Researcher: The target is 5-hydroxyisourate hydrolase from Actinomycetes.

Target sequence: MPHLTTHVLDAGSGRPAAGVGVTLRTAAGEVLATGETDADGRTGLGPDVLPRGDLELRFDTGAYHRASGTPTFHPYVVVAFSVTGTGHLHVPLLLSPFAYSTYRGS

Starting minibinder: SPDSLLWGGTPESRGINKRIIRRWIEENRGKLRWLFREVRKDLPDDEEFREAMLNFLKAVVGAMGMKPDYYTDFLRELVAEMKREFLQ

The predicted pose of the binder on its target:
């Protein structure tokens, strides 16, 4: 079971965002994992135990929207978050072409 | 003008902007229902859910060119309305 999961919800289309490239890295720039969201807009990333500290999750939202011909303001989205323990982390993305938000899920 | 109205510098302009926001919600009702239901699965705690949806609506409002902080109470009321409608 990956320590980190994400879920990309495309609020613009009203569907899960499938095929979104996702990269997990440290604040210093070390790539820890890459993945792609599945048909339900989900993927799990990283080693079984993440390093403590600040990490970044990069979503290739520009390529996602470009594939459907949807203009977007966001060439990609980066969500920074802190790892302070060993419990599972869920970092979802609510996405539209000109806005996004995130929250710590369960 | 459109730019000054979206800025929300007067009570009249903020009233117009609230109508624009409500129209956007109505035009996207099906998508918002789906979104509320999906996010609720991730966030069973009511306070966390309401804050996540509030923050999402603020991001949308900002993308429209409005100052989101002018509409916090209005958006909080809209979240409560949509929660009652979509999550029964």
């Amino acid at each position: 079971m990956p320590h980190l999961t994400t879920h990309v919800l495309d609020a613009g289309s009203g569907r899960p965002a499938a095929g979104v490239g996702v990269t997990l890295r440290t604040a210093a720039g070390e790539v820890l994992a890459t993945g792609e969201t599945d048909a339900d807009g989900r993927t799990g990333l990283g080693p079984d135990v993440l390093p403590r500290g600040d990490l970044e999750l990069r979503f290739d939202t520009g390529a996602y929207h470009r594939a459907s011909g949807t203009p977007t303001f966001h060439p990609y989205v980066v969500v920074a978050f802190s790892v302070t323990g060993t419990g599972h982390l869920h970092v979802p993305l609510l996405l539209s072409p000109f806005a996004y938000s995130t929250y710590r899920g369960s | 003008s459109p730019d000054s109205l979206l800025w929300g510098g007067t009570p009249e302009s903020r009233g117009i902007n609230k109508r624009i926001i409500r129209r956007w919600i109505e035009e996207n009702r099906g998508k918002l229902r789906w979104l509320f239901r999906e996010v609720r699965k991730d966030l069973p705690d009511d306070e966390e859910f309401r804050e996540a949806m509030l923050n999402f609506l603020k991001a949308v409002v900002g993308a429209m060119g409005m100052k989101p902080d002018y509409y916090t109470d209005f958006l909080r009321e809209l979240v409560a309305e949509m929660k009652r409608e979509f999550l029964q």

Modeller: All structures and outcomes here come from computer prediction, not from measurement.

Researcher: What happens with tyrosine in place of the binder's Trp34, valine in place of Leu43 and isoleucine in place of Ala63?

Modeller: Predicted affinity holds steady. In the first helix, Tyr34 covers the same target residues as tryptophan: Leu9, Gly14, Arg15 and Pro16. Val43, in the following loop, still meets the target's Tyr103, and Ile63 in the second helix adds the target's Ala99 to its Phe98 contact. Small gains and losses may cancel. The starting design remains the parent sequence.

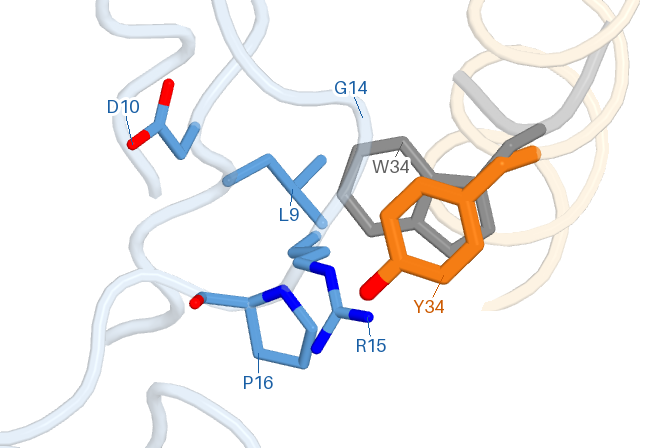
Tyrosine in place of Trp34 beside Leu9, Gly14, Arg15 and Pro16, with the old side chain gray, the new one orange and the target's residues blue. These views use one predicted model apiece and draw its polar contacts as dashes; the text counts only contacts that most of the models share.

Researcher: And glutamate in place of Asp42, at the end of the first helix?

Modeller: Predicted affinity rises. Aspartate already hydrogen bonds to the target's Tyr103 and, through the backbone, to Ser106. Glutamate keeps these and adds hydrogen bonds to His7 and His90, plus a salt bridge with the target's Arg42. Its extra methylene probably brings the carboxylate within reach of this polar cluster. This variant becomes the parent sequence.

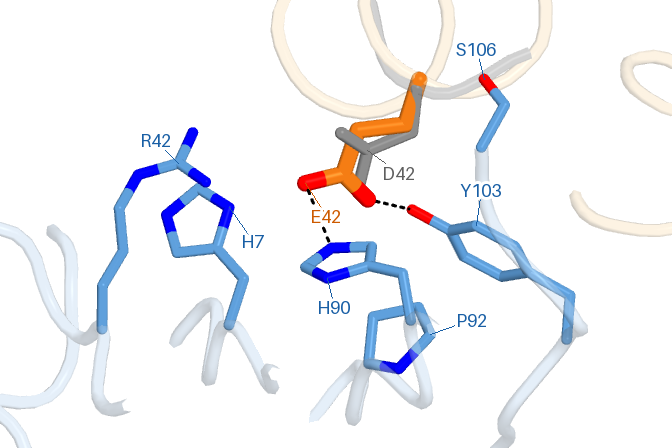
Glutamate in place of Asp42, with the target's His7, Arg42, His90, Tyr103 and Ser106.

Researcher: What about tryptophan in place of Phe36, glutamate in place of Val60 and asparagine in place of Lys67?

Modeller: They bring a large rise in predicted affinity. Val60, in the second helix, only grazes the target's Ala99, whereas Glu60 hydrogen bonds to its Ser96. Positions 36 and 67 have no lasting target contact before or after. The new bond is a plausible cause, but the other substitutions could act through the binder's fold, so none gets sole credit. All three enter the parent sequence.

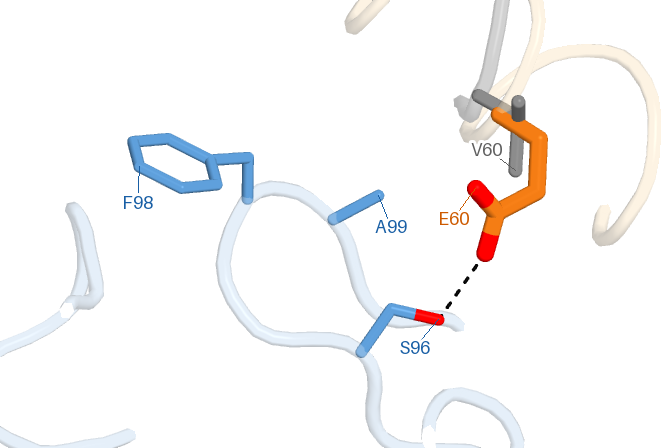
Glutamate in place of Val60, near the target's Ser96, Phe98 and Ala99.

Researcher: Suppose we put phenylalanine in place of both Lys31 and Leu35, and arginine in place of Glu60?

Modeller: Predicted affinity falls steeply, and the binder can no longer be placed reliably. In the parent sequence, Lys31 lies along the target's Gly12, Ser13 and Gly14 and hydrogen bonds to the Gly12 backbone, while Leu35 rests against Leu9. Phenylalanine cannot donate that bond, and two rings may crowd the first helix, though the charge reversal at 60 could also matter.

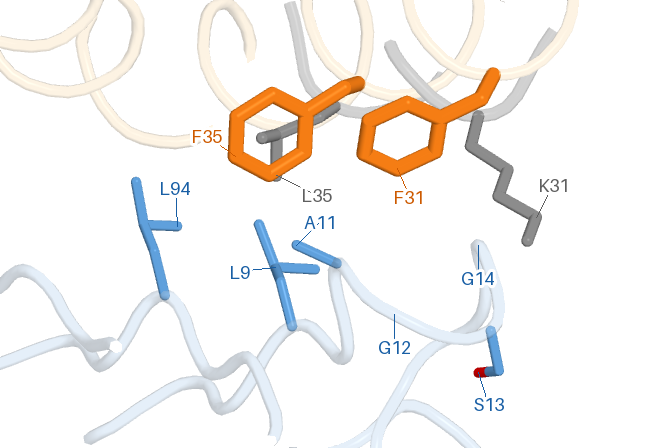
Phenylalanine in place of Lys31 and Leu35, by the target's Leu9, Ala11, Gly12 and Leu94.

Researcher: What does glycine in place of Leu35 do alone?

Modeller: It makes predicted affinity fall. Leucine provides a nonpolar contact with the target's Leu9, which glycine hardly reaches. The lost packing is a likely reason, and glycine also tends to loosen a helix. Leucine stays.

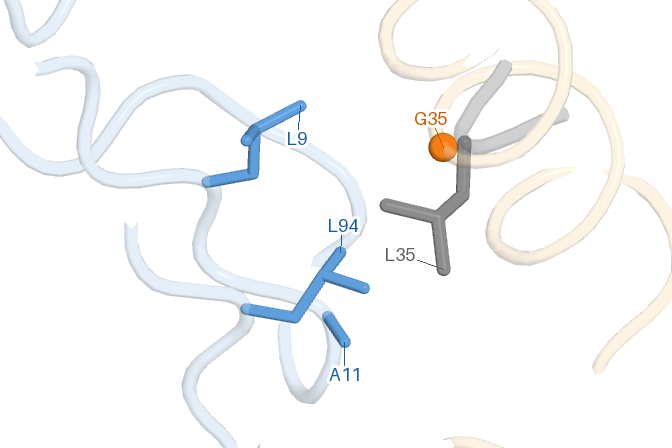
Glycine in place of Leu35, opposite the target's Leu9, Ala11 and Leu94.

Researcher: Take threonine in place of Lys31, leucine in place of Phe56 and serine in place of Glu60.

Modeller: Predicted affinity falls a long way. Thr31 touches the target's Ala11 and Gly14 but lacks the bond to Gly12. In the second helix, Leu56 keeps phenylalanine's contact with the target's Leu94 and loses the one with Ala11, while Ser60 no longer reaches Ser96. Each side chain is smaller than before, and their separate costs are unclear.

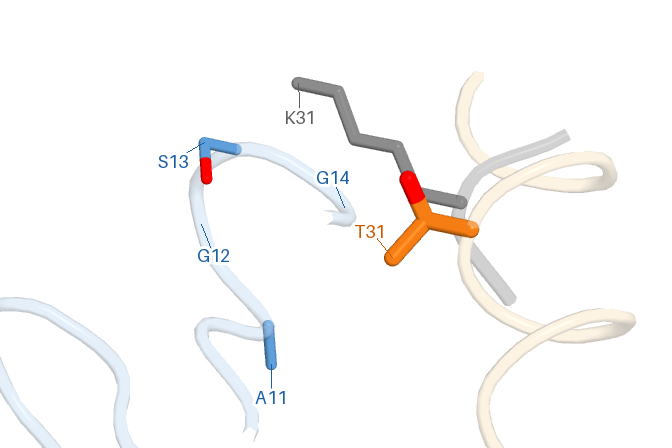
Threonine in place of Lys31, along the target's Ala11, Gly12, Ser13 and Gly14.

Researcher: How does tyrosine in place of Trp34 fare by itself?

Modeller: Predicted affinity falls, so tryptophan stays. Tyrosine still meets the target's Leu9, Gly14, Arg15 and Pro16, so the contacts don't explain it. Perhaps the broader indole covers this patch more fully, a difference that the companion substitutions or the different parent sequence could have masked earlier.

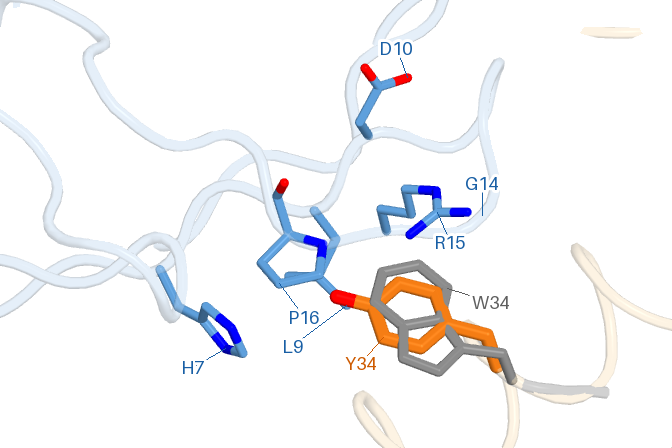
Tyrosine in place of Trp34, over the target's Leu9, Gly14, Arg15 and Pro16.

Researcher: And valine in place of Ala59, in the second helix?

Modeller: There is no real change in predicted affinity. Alanine skims the target's Ala99 and Tyr100, and valine settles against Ala99. The position seems to have room for a little more bulk without rewarding it, and the parent sequence keeps alanine.

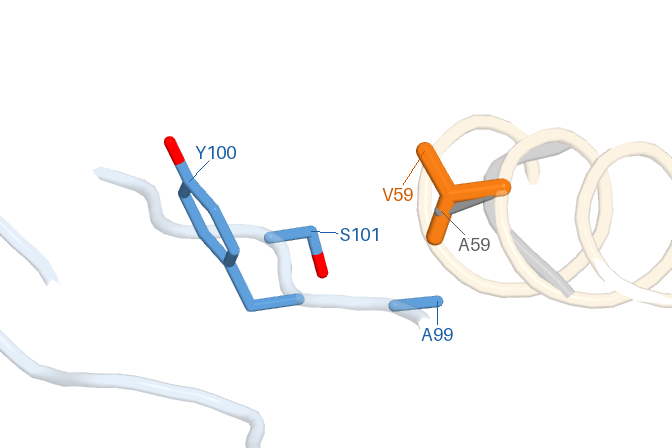
Valine in place of Ala59, next to the target's Ala99, Tyr100 and Ser101.

Researcher: What comes of arginine in place of both Leu43 and Glu60, with glutamate in place of Ala63?

Modeller: A sharp fall in predicted affinity. Arg43 gives up leucine's packing against the target's Tyr103 for a backbone bond to Ser106, and Glu63 scarcely meets Phe98. The binder's Glu42 also loses its bonds to Tyr103 and Ser106, and Phe56 leaves the target's Leu94. Charges may suit these aromatic neighbors poorly. Arg60 still bonds to Ser96, so that bond alone is not enough.

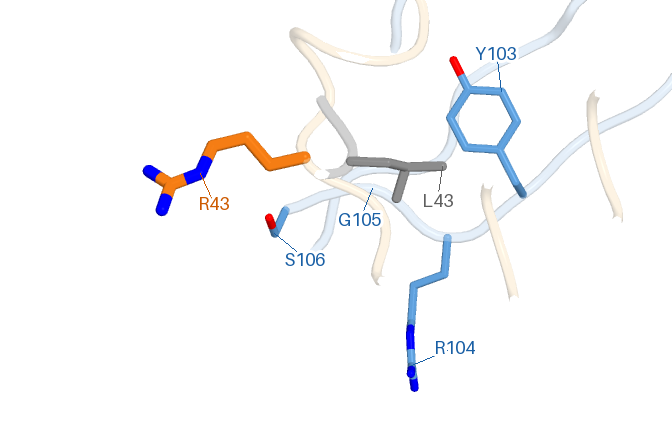
Arginine in place of Leu43, beside the target's Tyr103, Arg104, Gly105 and Ser106.

Researcher: What about arginine in place of Lys31?

Modeller: Predicted affinity stays level. Arginine hydrogen bonds to the backbone of the target's Ala11 instead of Gly12 and still lies along that loop. Either long, basic side chain appears able to reach a backbone carbonyl there. Lysine is retained.

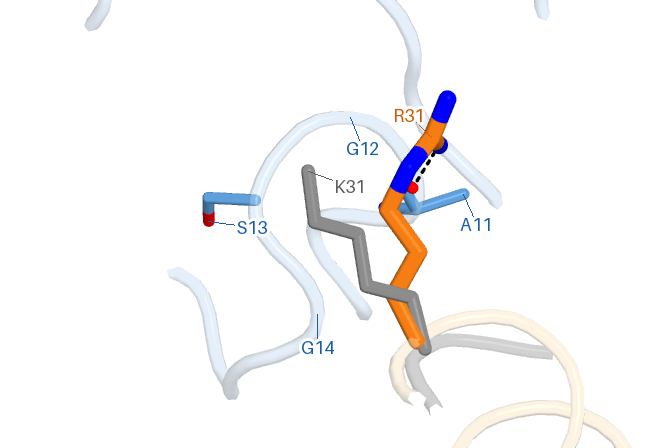
Arginine in place of Lys31, with the target's Ala11, Gly12, Ser13 and Gly14.

Researcher: Now consider aspartate in place of Glu42, glutamine in place of Phe56 and phenylalanine in place of Glu60.

Modeller: Predicted affinity falls heavily. Asp42 bonds to the target's His90 and Tyr103 but misses His7 and Arg42. Gln56 keeps only the contact with Leu94, putting a polar group beside a nonpolar one, and Phe60 cannot bond to Ser96. Any of these could contribute.

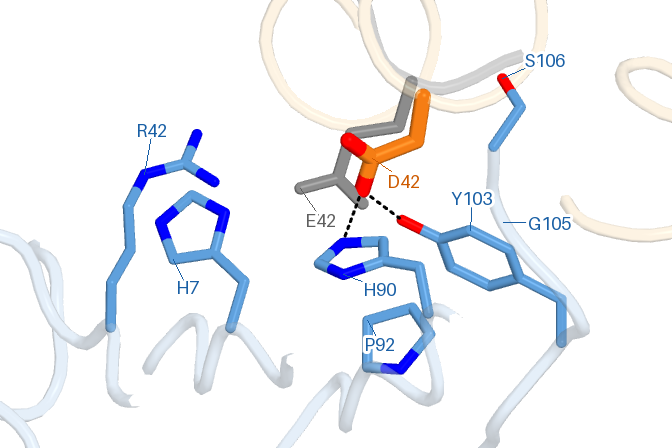
Aspartate in place of Glu42, among the target's His7, Arg42, His90 and Tyr103.

Researcher: And arginine in place of Glu42, leucine in place of Ala52 and aspartate in place of Glu60?

Modeller: The fall in predicted affinity is large, and no dependable binding position emerges. Arginine would put a positive charge where glutamate pairs with the target's own Arg42. Ala52, in the second helix, sits against the target's Tyr103, where leucine may not fit, and Asp60 has less reach toward Ser96. These remain inferences from the parent sequence's structure.

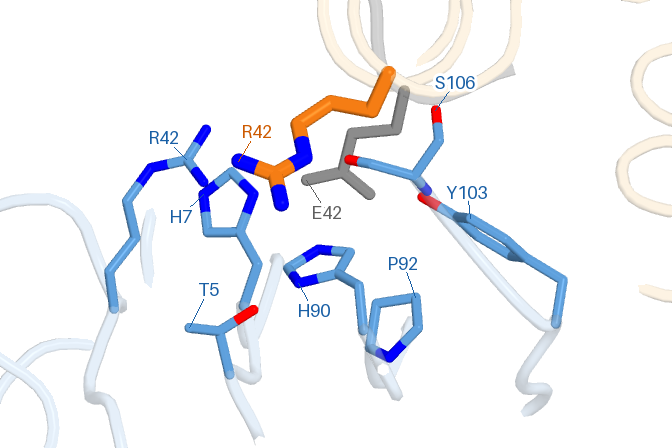
Arginine in place of Glu42, laid onto the earlier design's pose near the target's His7, Arg42, His90 and Tyr103.

Researcher: Does phenylalanine in place of Tyr71, in the third helix, matter?

Modeller: Predicted affinity is essentially unchanged. Neither residue keeps any contact with the target, so the hydroxyl probably contributes little to the interface. The parent sequence stands.

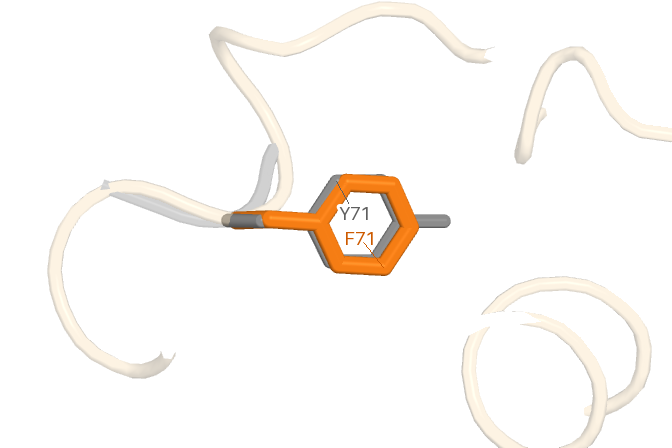
Phenylalanine in place of Tyr71, with no target residue close enough to be drawn.

Researcher: What about methionine in place of Glu38, in the first helix?

Modeller: Predicted affinity hardly moves, and the substitution is not kept. Both side chains lean against the target's Leu9, which suggests that the contact depends on their carbon chains more than on charge.

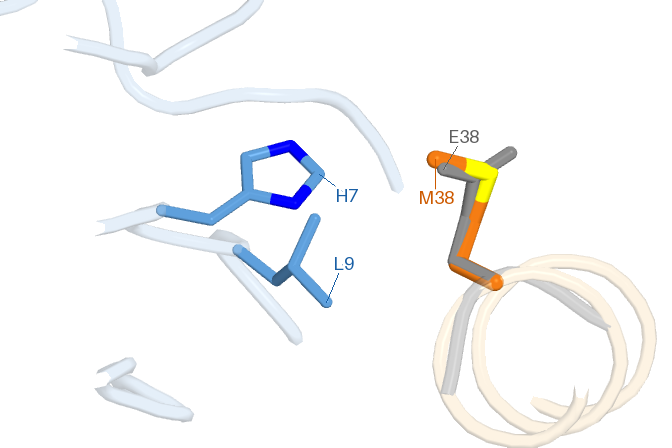
Methionine in place of Glu38, near the target's His7 and Leu9.

Researcher: Suppose we combine valine in place of Leu35, tyrosine in place of Glu38 and methionine in place of Ala59?

Modeller: Predicted affinity falls far, leaving the binder's position uncertain. Leu35 and Glu38 both meet the target's Leu9, so a shorter, branched residue and a bulky ring could spoil that fit together. Methionine might also be too large near the target's Ala99. The effects cannot be separated.

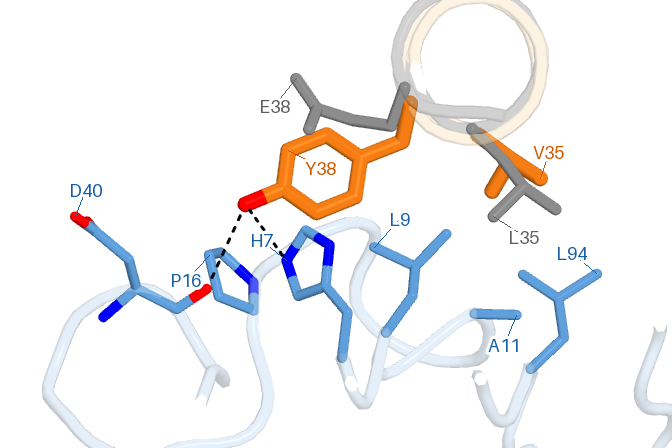
Tyrosine in place of Glu38 and valine in place of Leu35, around the target's His7, Leu9, Ala11 and Leu94.

Researcher: And serine in place of Ala63?

Modeller: That leaves predicted affinity about where it is. Serine touches the target's Phe98 just as alanine does, so a small hydroxyl seems tolerated there. Alanine remains.

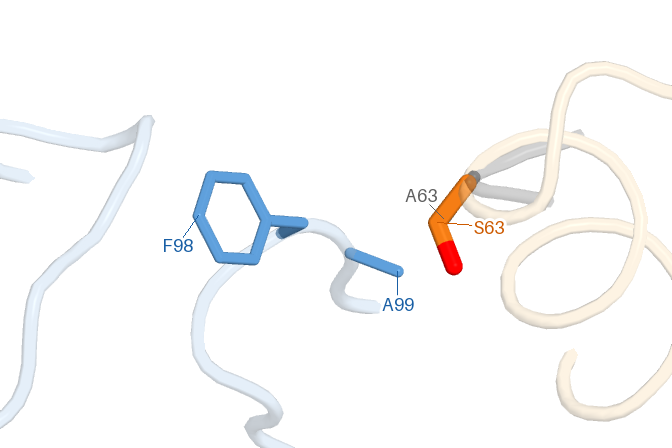
Serine in place of Ala63, beside the target's Phe98 and Ala99.

Researcher: What happens with tyrosine in place of Trp34, arginine in place of Glu42 and leucine in place of Ala52?

Modeller: Predicted affinity falls markedly, with no trustworthy arrangement of the complex. Tyr34 is unfavorable alone, and the other two substitutions now give a large fall even with Glu60 intact. Repulsion from the target's Arg42 and crowding at its Tyr103 are both plausible, but neither is isolated.

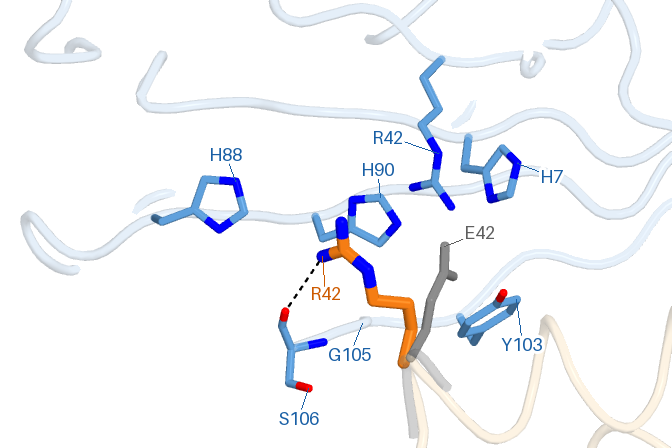
Arginine in place of Glu42, with the target's His7, Arg42, His90 and Tyr103.

Researcher: How about histidine in place of Leu35?

Modeller: It causes a large fall in predicted affinity. Histidine touches the target's Ala11 and Leu94 as well as Leu9, but all three are nonpolar. Burying a polar ring among them probably costs more than the added contact returns. Together with the glycine variant, this suggests the site prefers a hydrophobic side chain like leucine.

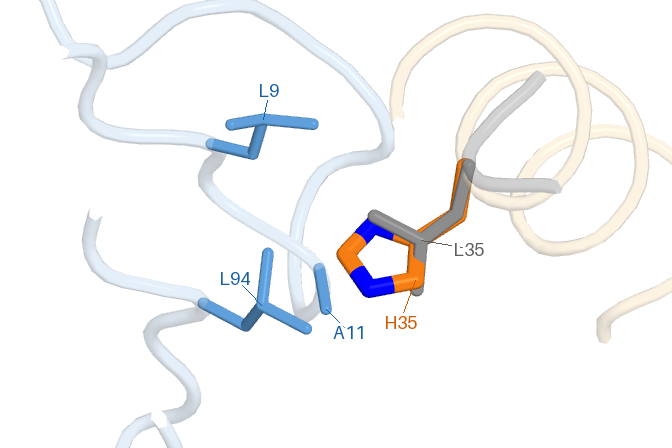
Histidine in place of Leu35, among the target's Leu9, Ala11 and Leu94.

Researcher: And aspartate in place of Glu42, asparagine in place of Glu60 and isoleucine in place of Met66?

Modeller: Predicted affinity is about the same, so the parent sequence is kept. Asp42 bonds to the target's His90 and Tyr103 but not to His7 or Arg42, Asn60 preserves the Ser96 bond, and loop position 66 makes no lasting contact either way. The contacts don't explain why shortening residue 42 shows no cost here. They do suggest that position 60 needs no charge, and that the earlier large fall with Asp42 owes much to Gln56 or Phe60.

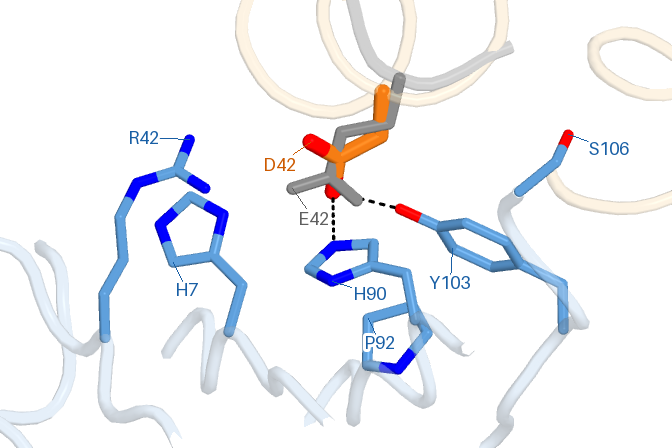
Aspartate in place of Glu42, facing the target's His7, Arg42, His90 and Tyr103.

Researcher: Which design is best overall?

Modeller: The one carrying Trp36, Glu42, Glu60 and Asn67. Its predicted affinity is far above that of the starting design, and its interface is modelled with confidence.

Final sequence: SPDSLLWGGTPESRGINKRIIRRWIEENRGKLRWLWREVRKELPDDEEFREAMLNFLKAEVGAMGMNPDYYTDFLRELVAEMKREFLQ

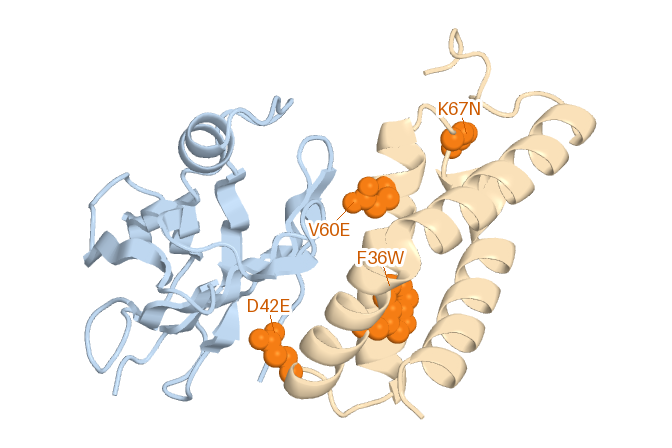
The whole final complex, with the target pale blue, the binder pale orange and the side chains that differ from the start as orange spheres.

Researcher: What does this target want from a binder?

Modeller: Along the first helix, the predictions favor a long basic residue at 31 for the backbone of the target's Ala11 and Gly12, tryptophan at 34 over the patch from Leu9 to Pro16, and leucine at 35 against Leu9. They favor an acid at 42, with glutamate reaching furthest into the target's His7, Arg42, His90 and Tyr103, although aspartate can suffice.

The best design also sets nonpolar Val39, Leu43, Ala52 and Phe56 against the target's Ala11, Leu94 and Tyr103, though none is changed alone. At 60, the favored variants have glutamate or asparagine bonding to the target's Ser96. Positions 38, 59, 63 and 71 tolerate modest changes without predicted gain.

The clearest things to avoid are glycine or histidine at 35 and tyrosine at 34. On the weaker evidence of combined substitutions, the predictions also disfavor arginine at 42 with extra bulk at 52, charges at 43 and 63, and giving up Phe56 together with the bond to the target's Ser96.